Mutating a minibinder against the tyrosine-protein kinase PtkA

The surface that this minibinder covers on PtkA, a tyrosine-protein kinase from Actinomycetota, is part helix and part loop. The helices present small and medium-sized nonpolar side chains, the loops expose backbone groups that can form hydrogen bonds, and charged residues are scattered among them. The binder has 67 residues and meets this surface mainly with its second and third helices.

Target sequence: MGVDTIGGVRFPVVLFDLDGTVVDSGAIILASMRHAAREVLGIEPPDEELMATVGGPGLEAQMRALAPDRVEELVTVYRAHNEPLHDALVCCEGIDDVLVQLKDEGRRLGIVTAKRRVTVELAFASVPLGHLFEVVVGGDETQRHKPHPEPLLLAAKRMGVDPDECAYVGDSPFDVRSAKAAGMHAVAVTWGGIHDREKLEREEPDAIVDTAEELLNVL

Starting binder sequence: MPSDYADLTAESLRRQARRYLREADRDGVPPARRDAMLDIAETLEAWYEQRQRERRRRRRGGRRRRR

This is the structural model for those sequences.
Amino acid sequence: MGVDTIGGVRFPVVLFDLDGTVVDSGAIILASMRHAAREVLGIEPPDEELMATVGGPGLEAQMRALAPDRVEELVTVYRAHNEPLHDALVCCEGIDDVLVQLKDEGRRLGIVTAKRRVTVELAFASVPLGHLFEVVVGGDETQRHKPHPEPLLLAAKRMGVDPDECAYVGDSPFDVRSAKAAGMHAVAVTWGGIHDREKLEREEPDAIVDTAEELLNVL
Amino acid sequence: MPSDYADLTAESLRRQARRYLREADRDGVPPARRDAMLDIAETLEAWYEQRQRERRRRRRGGRRRRR
Repeated sequence: MGVDTIGGVRFPVVLFDLDGTVVDSGAIILASMRHAAREVLGIEPPDEELMATVGGPGLEAQMRALAPDRVEELVTVYRAHNEPLHDALVCCEGIDDVLVQLKDEGRRLGIVTAKRRVTVELAFASVPLGHLFEVVVGGDETQRHKPHPEPLLLAAKRMGVDPDECAYVGDSPFDVRSAKAAGMHAVAVTWGGIHDREKLEREEPDAIVDTAEELLNVL
Repeated sequence: MPSDYADLTAESLRRQARRYLREADRDGVPPARRDAMLDIAETLEAWYEQRQRERRRRRRGGRRRRR
């Protein structure tokens, strides 16, 4: 009860993916995936193949898809290359202003990401937006990963809210699927540069937006 | 309104690259951080070019039978 039929859609809790949604990290992910594939396996897979599961089941699953018997070495080499590159991260264009405005409206914000907690800290050291988020659920905090709803449900539980009070904002097909499975409003964003708009549309998000400012019209 | 939804991801890569170039040019940025930002911008530009090559390859597939 209580949907504002004149004022539009309103969600008191807004959860965000990090990579490609809040932080502009697609390039450092791709550079490190290329580096790991070349250094460990001596191969140069197409960029689309390397990035296909970014935002979903996590780094170990990505590396298992690449070479199931070399996962630990791939992960180690990837992290050694990727973690220092976080010093150079910037936020996605316009998202900082949107996050501040949502907070000013009284919304509660959280992060749900495939990144592990220590890597989230690296990103927020360079992109100092971490103070805006009440909860951070990293990929190392759940046994099941996007597109499974567990990470999103954990965030809602920590915030003491029901899933139908939440919107989840992300730039991958895995974000949309996870939100729908969790019973949350699914908002897809197209600015991450990782996944094509067509892939996002196939997942049938409740909203799809092309600029950070447009989030204010759909949340 | 965005007019071509298929091109928005590619435009995002170019916009991201420009943002990294602007950040690299700011006063007080340490040399190592500046170099990393320039490398990120270069990676984004290369990624954009690869996506454009894939789009052109798909279009050329439709032109191979000219008789």

Every structure and every effect on binding described here is computed, not measured. Each mutant is made from the best design so far, called the reference, and is compared with it. The starting binder is the first reference.

The first mutant combines Asp39Thr and Gln50Arg, both in the binder's third helix, and the pair is predicted to be highly beneficial for binding. Position 39 has no stable contact with the target before or after. Gln50 only grazes the target's Asp47, whereas the longer, positive arginine lies against it and forms a salt bridge, despite coming near the like charge of the target's Arg34. The binder's Trp47 also gains contact with Asp47, while its Tyr5 leaves the target's Arg197 and Glu201. The salt bridge is a plausible source of the gain, but neither mutation is tested alone, so neither can take the credit. Both are carried forward in the new reference.

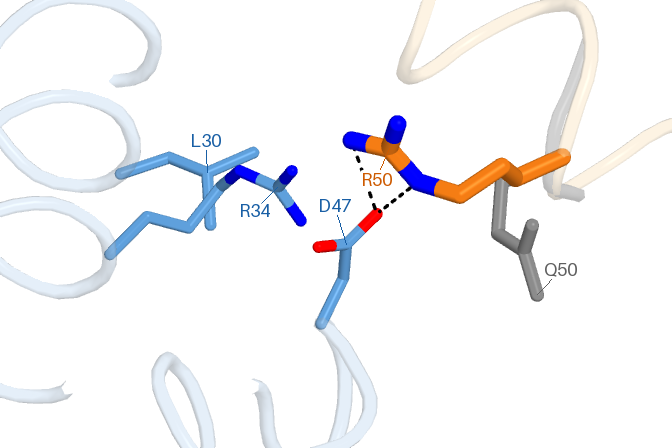
Gln50Arg, with the old side chain in gray, the new one in orange and the target's Leu30, Arg34 and Asp47 in blue. Each close-up shows one of several predicted models, with close polar atoms joined by dashes; the text goes by what most predictions agree on, which may be fewer bonds.

Glu23Thr, in the second helix, is set against this reference, and its predicted binding is far inferior. Glu23 rests against the target's Val90, a reminder that a charged side chain also has carbons to pack with. Threonine makes no lasting contact, and a new hydrogen bond from the binder's Arg51 to the backbone of the target's Gly193 does not compensate. The side chain is probably too short to reach, and Glu23 stays.

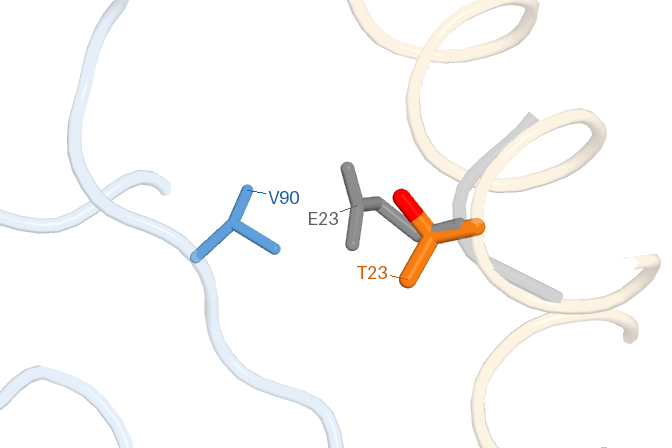
Glu23Thr on the binder, shown with the target's Val90.

Arg15Glu, also in the second helix, is flagged for a large predicted loss of affinity. Arg15 only brushes the target's Glu93, yet with glutamate in its place the binder cannot be placed reliably on the target. Reversing the charge may turn an attraction to Glu93 into a repulsion, since charges act on each other even without close packing. The reference keeps Arg15.

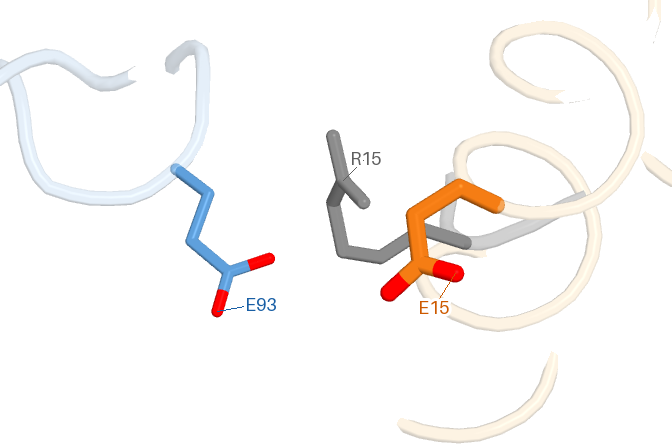
Arg15Glu on the binder, shown with the target's Glu93.

One helical turn along, Arg19Lys is predicted to be very harmful to binding. Arg19 lies against the target's Val90 and hydrogen-bonds to the backbone of its Cys91, while the lysine mutant has no well-defined bound arrangement. Both residues are positive, which suggests that the reach and hydrogen-bonding geometry of arginine matter more here than charge alone. The mutation is dropped.

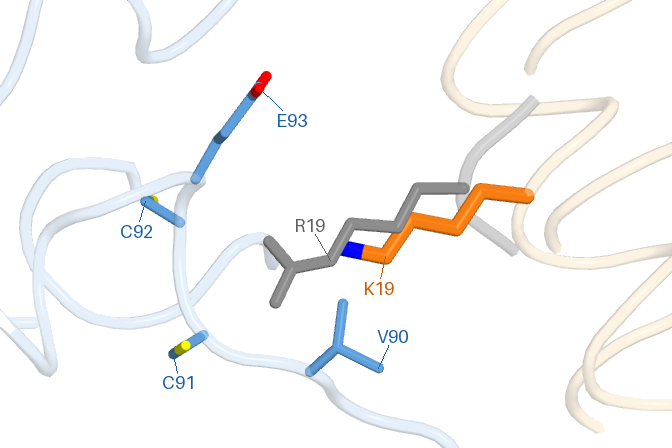
Arg19Lys, with the target's Val90, Cys91, Cys92 and Glu93.

Next door, Tyr20Lys is likely to be strongly detrimental to binding relative to the reference. Tyr20 sits against the target's Asp24, Leu89 and Val90 and forms hydrogen bonds to the backbone of Asp24 and Val90. With lysine, no convincing complex emerges. A flexible, charged chain seems a poor substitute for a rigid ring tipped with a hydroxyl, even with an acidic residue nearby, and Tyr20 is retained.

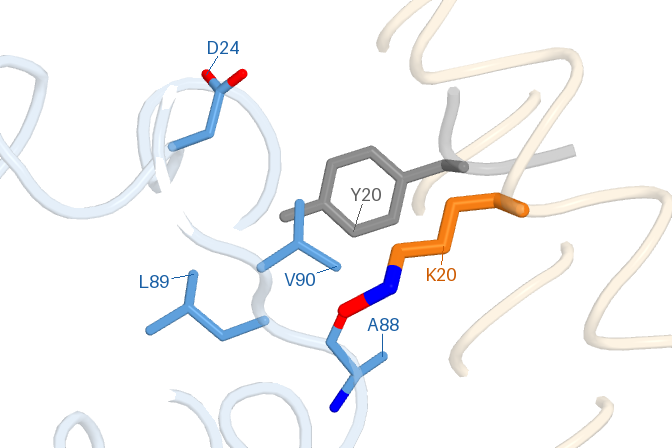
Tyr20Lys, with the target's Asp24, Ala88, Leu89 and Val90.

When Ser12Trp, earlier in the second helix, is compared with the reference, its computed binding is much weaker. The small serine fits against the target's Trp191, whereas the mutant's position on the target is uncertain. There may be no room for a bulky indole so close to this loop. Ser12 remains.

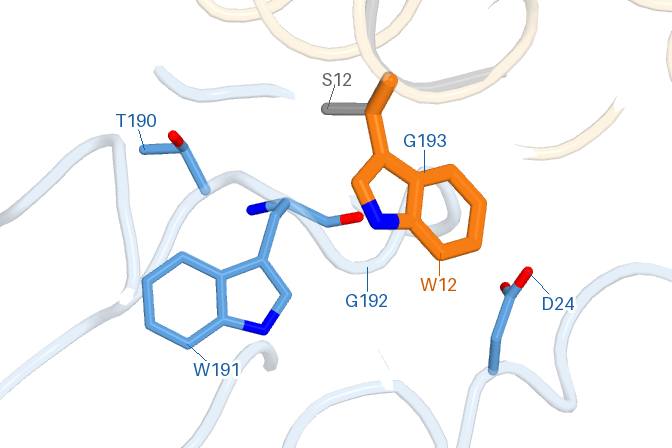
The Ser12Trp mutant laid onto the reference's pose, with the target's Asp24 and its loop from Thr190 to Gly193.

Arg51Val, in the third helix, draws a flag for a steep drop in predicted affinity. Arg51 forms a salt bridge with the target's Asp196, and the valine mutant yields no trustworthy binding mode. Valine is short and uncharged, so losing that pairing is a likely cause, although its weaker tendency to form helices could contribute. Arg51 is kept.

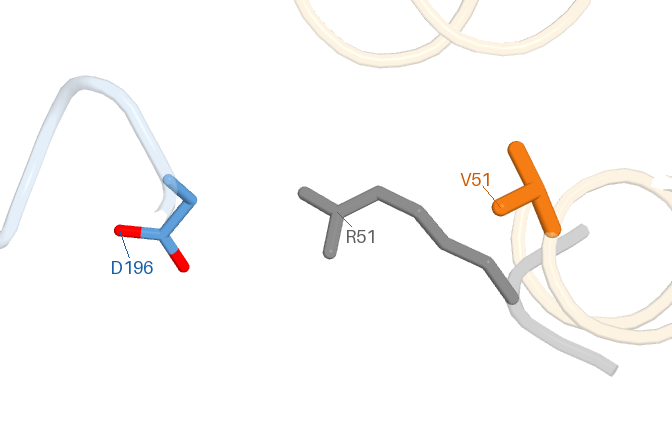
Arg51Val on the binder, shown with the target's Asp196.

In the same helix, Trp47Tyr is very damaging to modelled binding. The binder's Trp47 spans a broad patch made of the target's Gly26, Leu30, Asp47, Met51 and Ile194. With tyrosine, the binder finds no dependable placement. The smaller ring probably cannot cover the same ground, which shows why aromatic residues need not be interchangeable. The tryptophan stays.

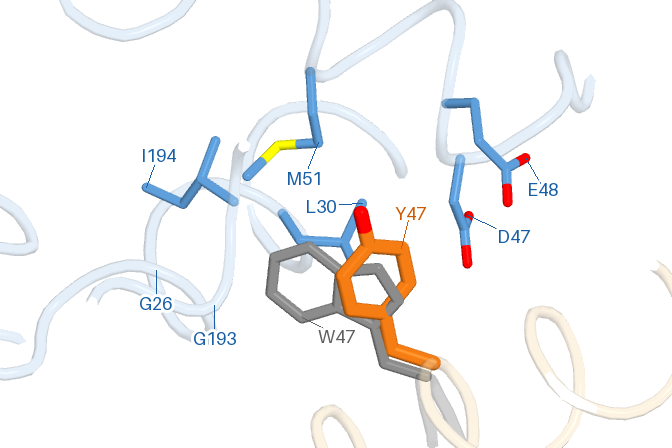
Trp47Tyr, with target residues including Gly26, Leu30, Asp47, Met51 and Ile194.

Back in the second helix, Tyr20Phe is expected to be strongly detrimental to binding. Phenylalanine keeps the ring that lies against the target's Asp24, Leu89 and Val90 and lacks only the hydroxyl, yet the complex can no longer be modelled with confidence. Read alongside Tyr20Lys, this suggests that the site needs a hydroxyl held in position to bond with the target's backbone. The reference is unchanged.

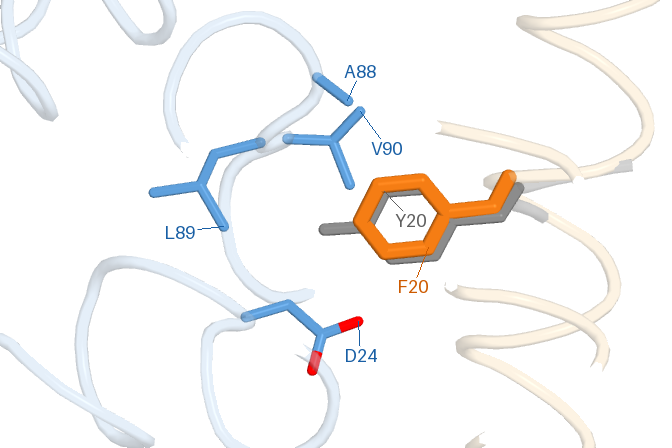
The Tyr20Phe mutant laid onto the reference's pose, with the target's Asp24, Ala88, Leu89 and Val90.

Glu23Asp is set against the reference, and its predicted binding is inferior. Aspartate keeps the charge but is one carbon shorter, and it loses the contact with the target's Val90. The binder's Arg19 and Tyr20 also lose their hydrogen bonds to the target backbone at Cys91 and Asp24, respectively. Tyr20 picks up the target's Ala88, and the binder's Tyr5 replaces Leu8 against the target's Arg197. Since threonine and aspartate both give up Val90, length appears to matter, and the milder loss here may reflect the retained charge. Glu23 is kept.

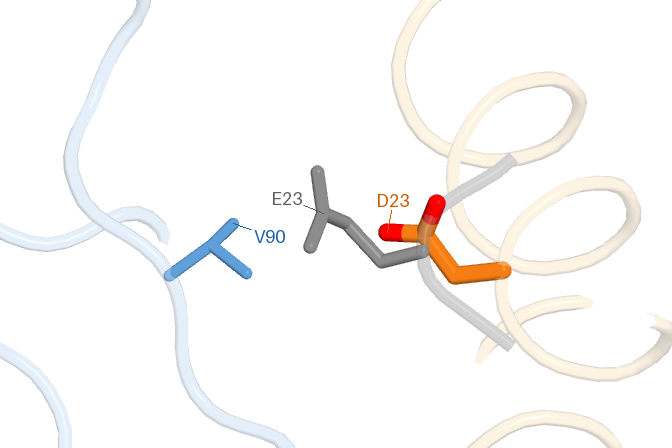
Glu23Asp on the binder, shown with the target's Val90.

Thr43Ile, in the third helix, is flagged for a large predicted gain in affinity. Both side chains touch the target's Ala27 and Ala31, but isoleucine is larger and has no hydroxyl, which plausibly suits this nonpolar helix face better. The binder also shifts on the target. Its Thr9 and Ser12 gain hydrogen bonds to the target's Thr190 and Glu93, respectively, and its Arg15 settles against Glu93. Meanwhile its Leu8 leaves the target's Arg197, and its Thr9 and Leu13 no longer pack against the target's Gly193. The benefit may therefore be partly local and partly due to repositioning. This mutant becomes the reference, adding Ile43 to Thr39 and Arg50.

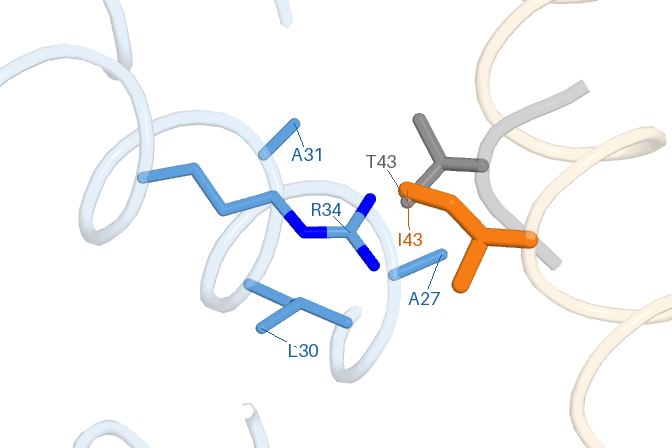
Thr43Ile, with the target's Ala27, Leu30, Ala31 and Arg34.

Pro2Asn, at the start of the first helix, is inconsequential for predicted binding. Neither proline nor asparagine holds a contact with the target, which is consistent with a position outside the interface. The mutation is not carried forward.

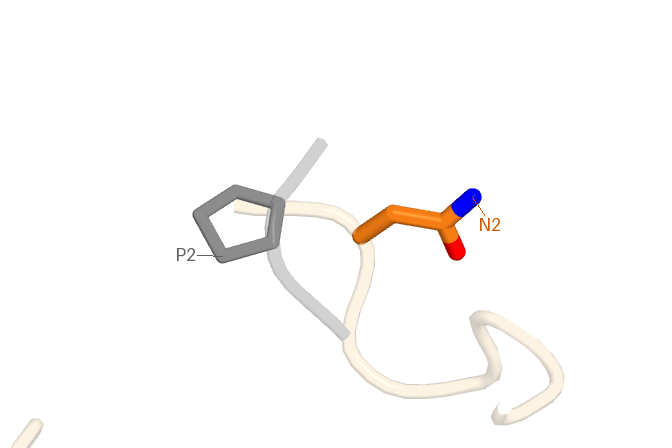
Pro2Asn, with the old binder laid onto the new pose and no target residue near enough to draw.

Thr9Gln, in the second helix, is predicted to be highly detrimental to binding relative to the reference. Thr9 hydrogen-bonds to the target's Thr190, while the longer glutamine bonds to the backbone of the target's His195 instead. The binder's Ser12 and Gln16 lose their contacts with the target's Glu93, and its Arg33 loses a salt bridge to the target's Asp87. What looks locally like an even trade of hydrogen bonds seems to unsettle distant parts of the interface. Thr9 stays.

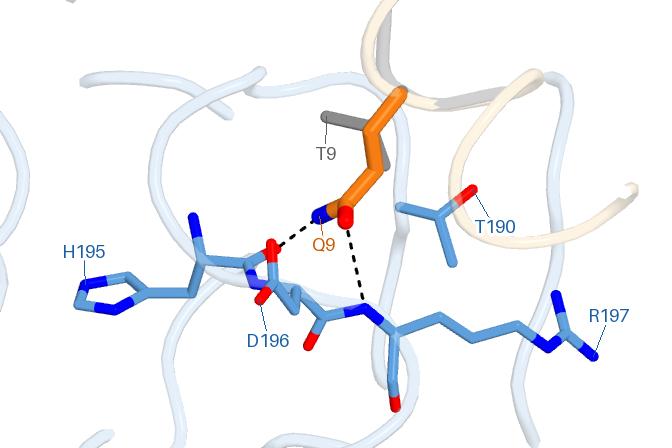
Thr9Gln, with the old binder laid onto the new pose and the target's Thr190, His195, Asp196 and Arg197.

Tyr5Phe, in the first helix, is compared with the reference, and its computed binding is about the same. Tyr5 rests on the target's Arg197 and Asp210, whereas phenylalanine has no persistent partner. Elsewhere, the binder's Arg33 gains a hydrogen bond to the backbone of the target's Asp87. The tyrosine's contacts may be worth little, or the new bond may offset their loss. The reference keeps Tyr5.

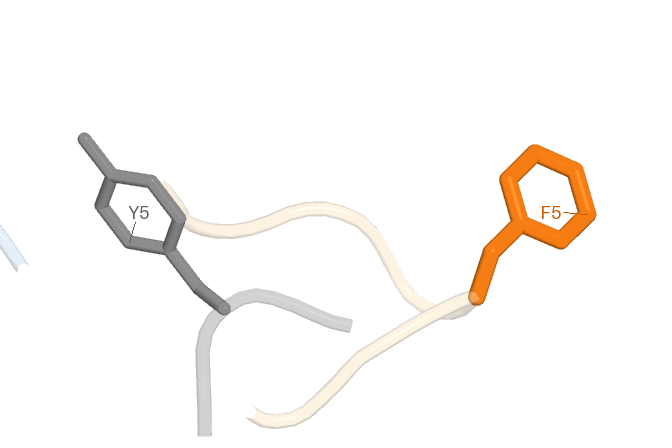
Tyr5Phe, with the old binder laid onto the new pose and no target residue close enough to appear.

Leu13Phe, in the second helix, earns a flag for a predicted gain in affinity. Leucine only skims the target's Gly193, and phenylalanine makes similarly light contact with the target's Trp191 and Gly193. The binder shifts again: its Thr9 now lies against Trp191, its Ala36 meets the target's Leu85, and its Arg19 bonds to the backbone of the target's Ala88. In exchange, Thr9 and Ser12 lose their hydrogen bonds to the target's Thr190 and Glu93, and Arg15 no longer packs against Glu93. The larger ring may favor a different seating, but its own contacts do not explain the gain. The mutation is kept.

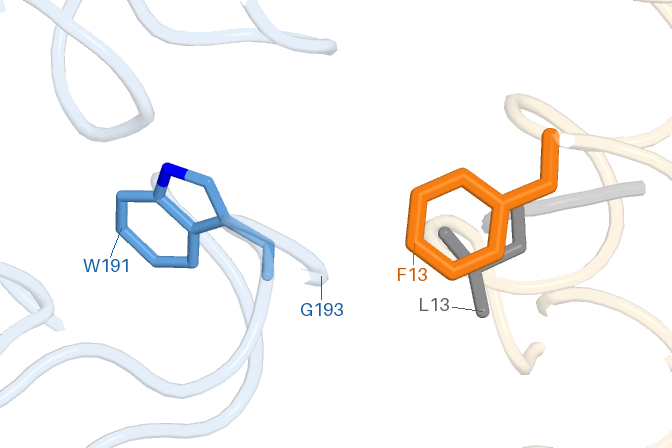
Leu13Phe, with the target's Trp191 and Gly193.

The best design overall carries Leu13Phe, Asp39Thr, Thr43Ile and Gln50Arg. It is predicted to bind far better than the starting binder, and its interface is modelled with confidence.

Final binder sequence: MPSDYADLTAESFRRQARRYLREADRDGVPPARRDAMLTIAEILEAWYERRQRERRRRRRGGRRRRR

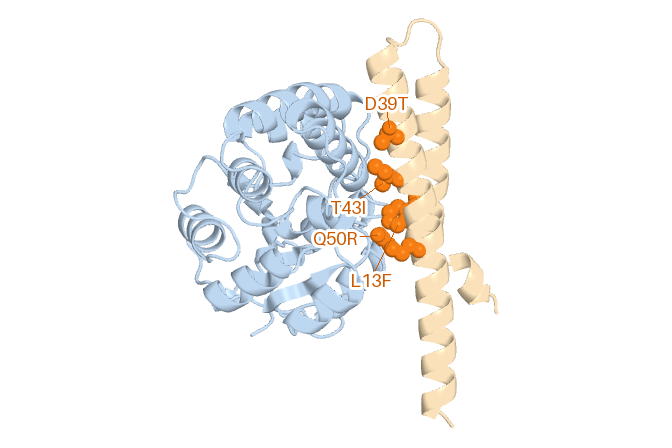
The final complex, with the target in pale blue, the binder in pale orange and the side chains that differ from the start as orange spheres.

Against this target, the predictions favor a binder whose third helix lays a nonpolar face on the target's helix from Gly26 to Ala31. The binder's Ile40, Ile43, Leu44 and Trp47 form that face, with isoleucine preferred to threonine at 43 and tryptophan to tyrosine at 47. Around it, the final model pairs the binder's Arg15, Arg33, Glu42 and Arg57 with the target's Glu93, Asp87, Arg34 and Glu198, respectively, though of these only position 15 is probed by mutation. Arginine is also favored at binder position 51, and at 50 in company with Thr39. In the final pose, Arg50 and Arg51 hydrogen-bond to the target's Gly193 and Thr190 in place of their earlier salt bridges.

On the binder's second helix, the predictions favor compact side chains at 9 and 12, phenylalanine at 13, arginine at 15 and 19, tyrosine at 20 and glutamate at 23. The preferences at 12, 15, 19, 20 and 23 come from before the binder shifts, and Ser12, Tyr20 and Glu23 are not among the final model's contacts, so they are less certain in that pose. The mutations tried in the first helix make little difference. The changes to avoid, by these predictions, are adding bulk at 9 or 12, placing a negative charge opposite the target's Glu93, and assuming that a conservative swap is safe when it removes the reach, hydroxyl or ring area that a contact uses.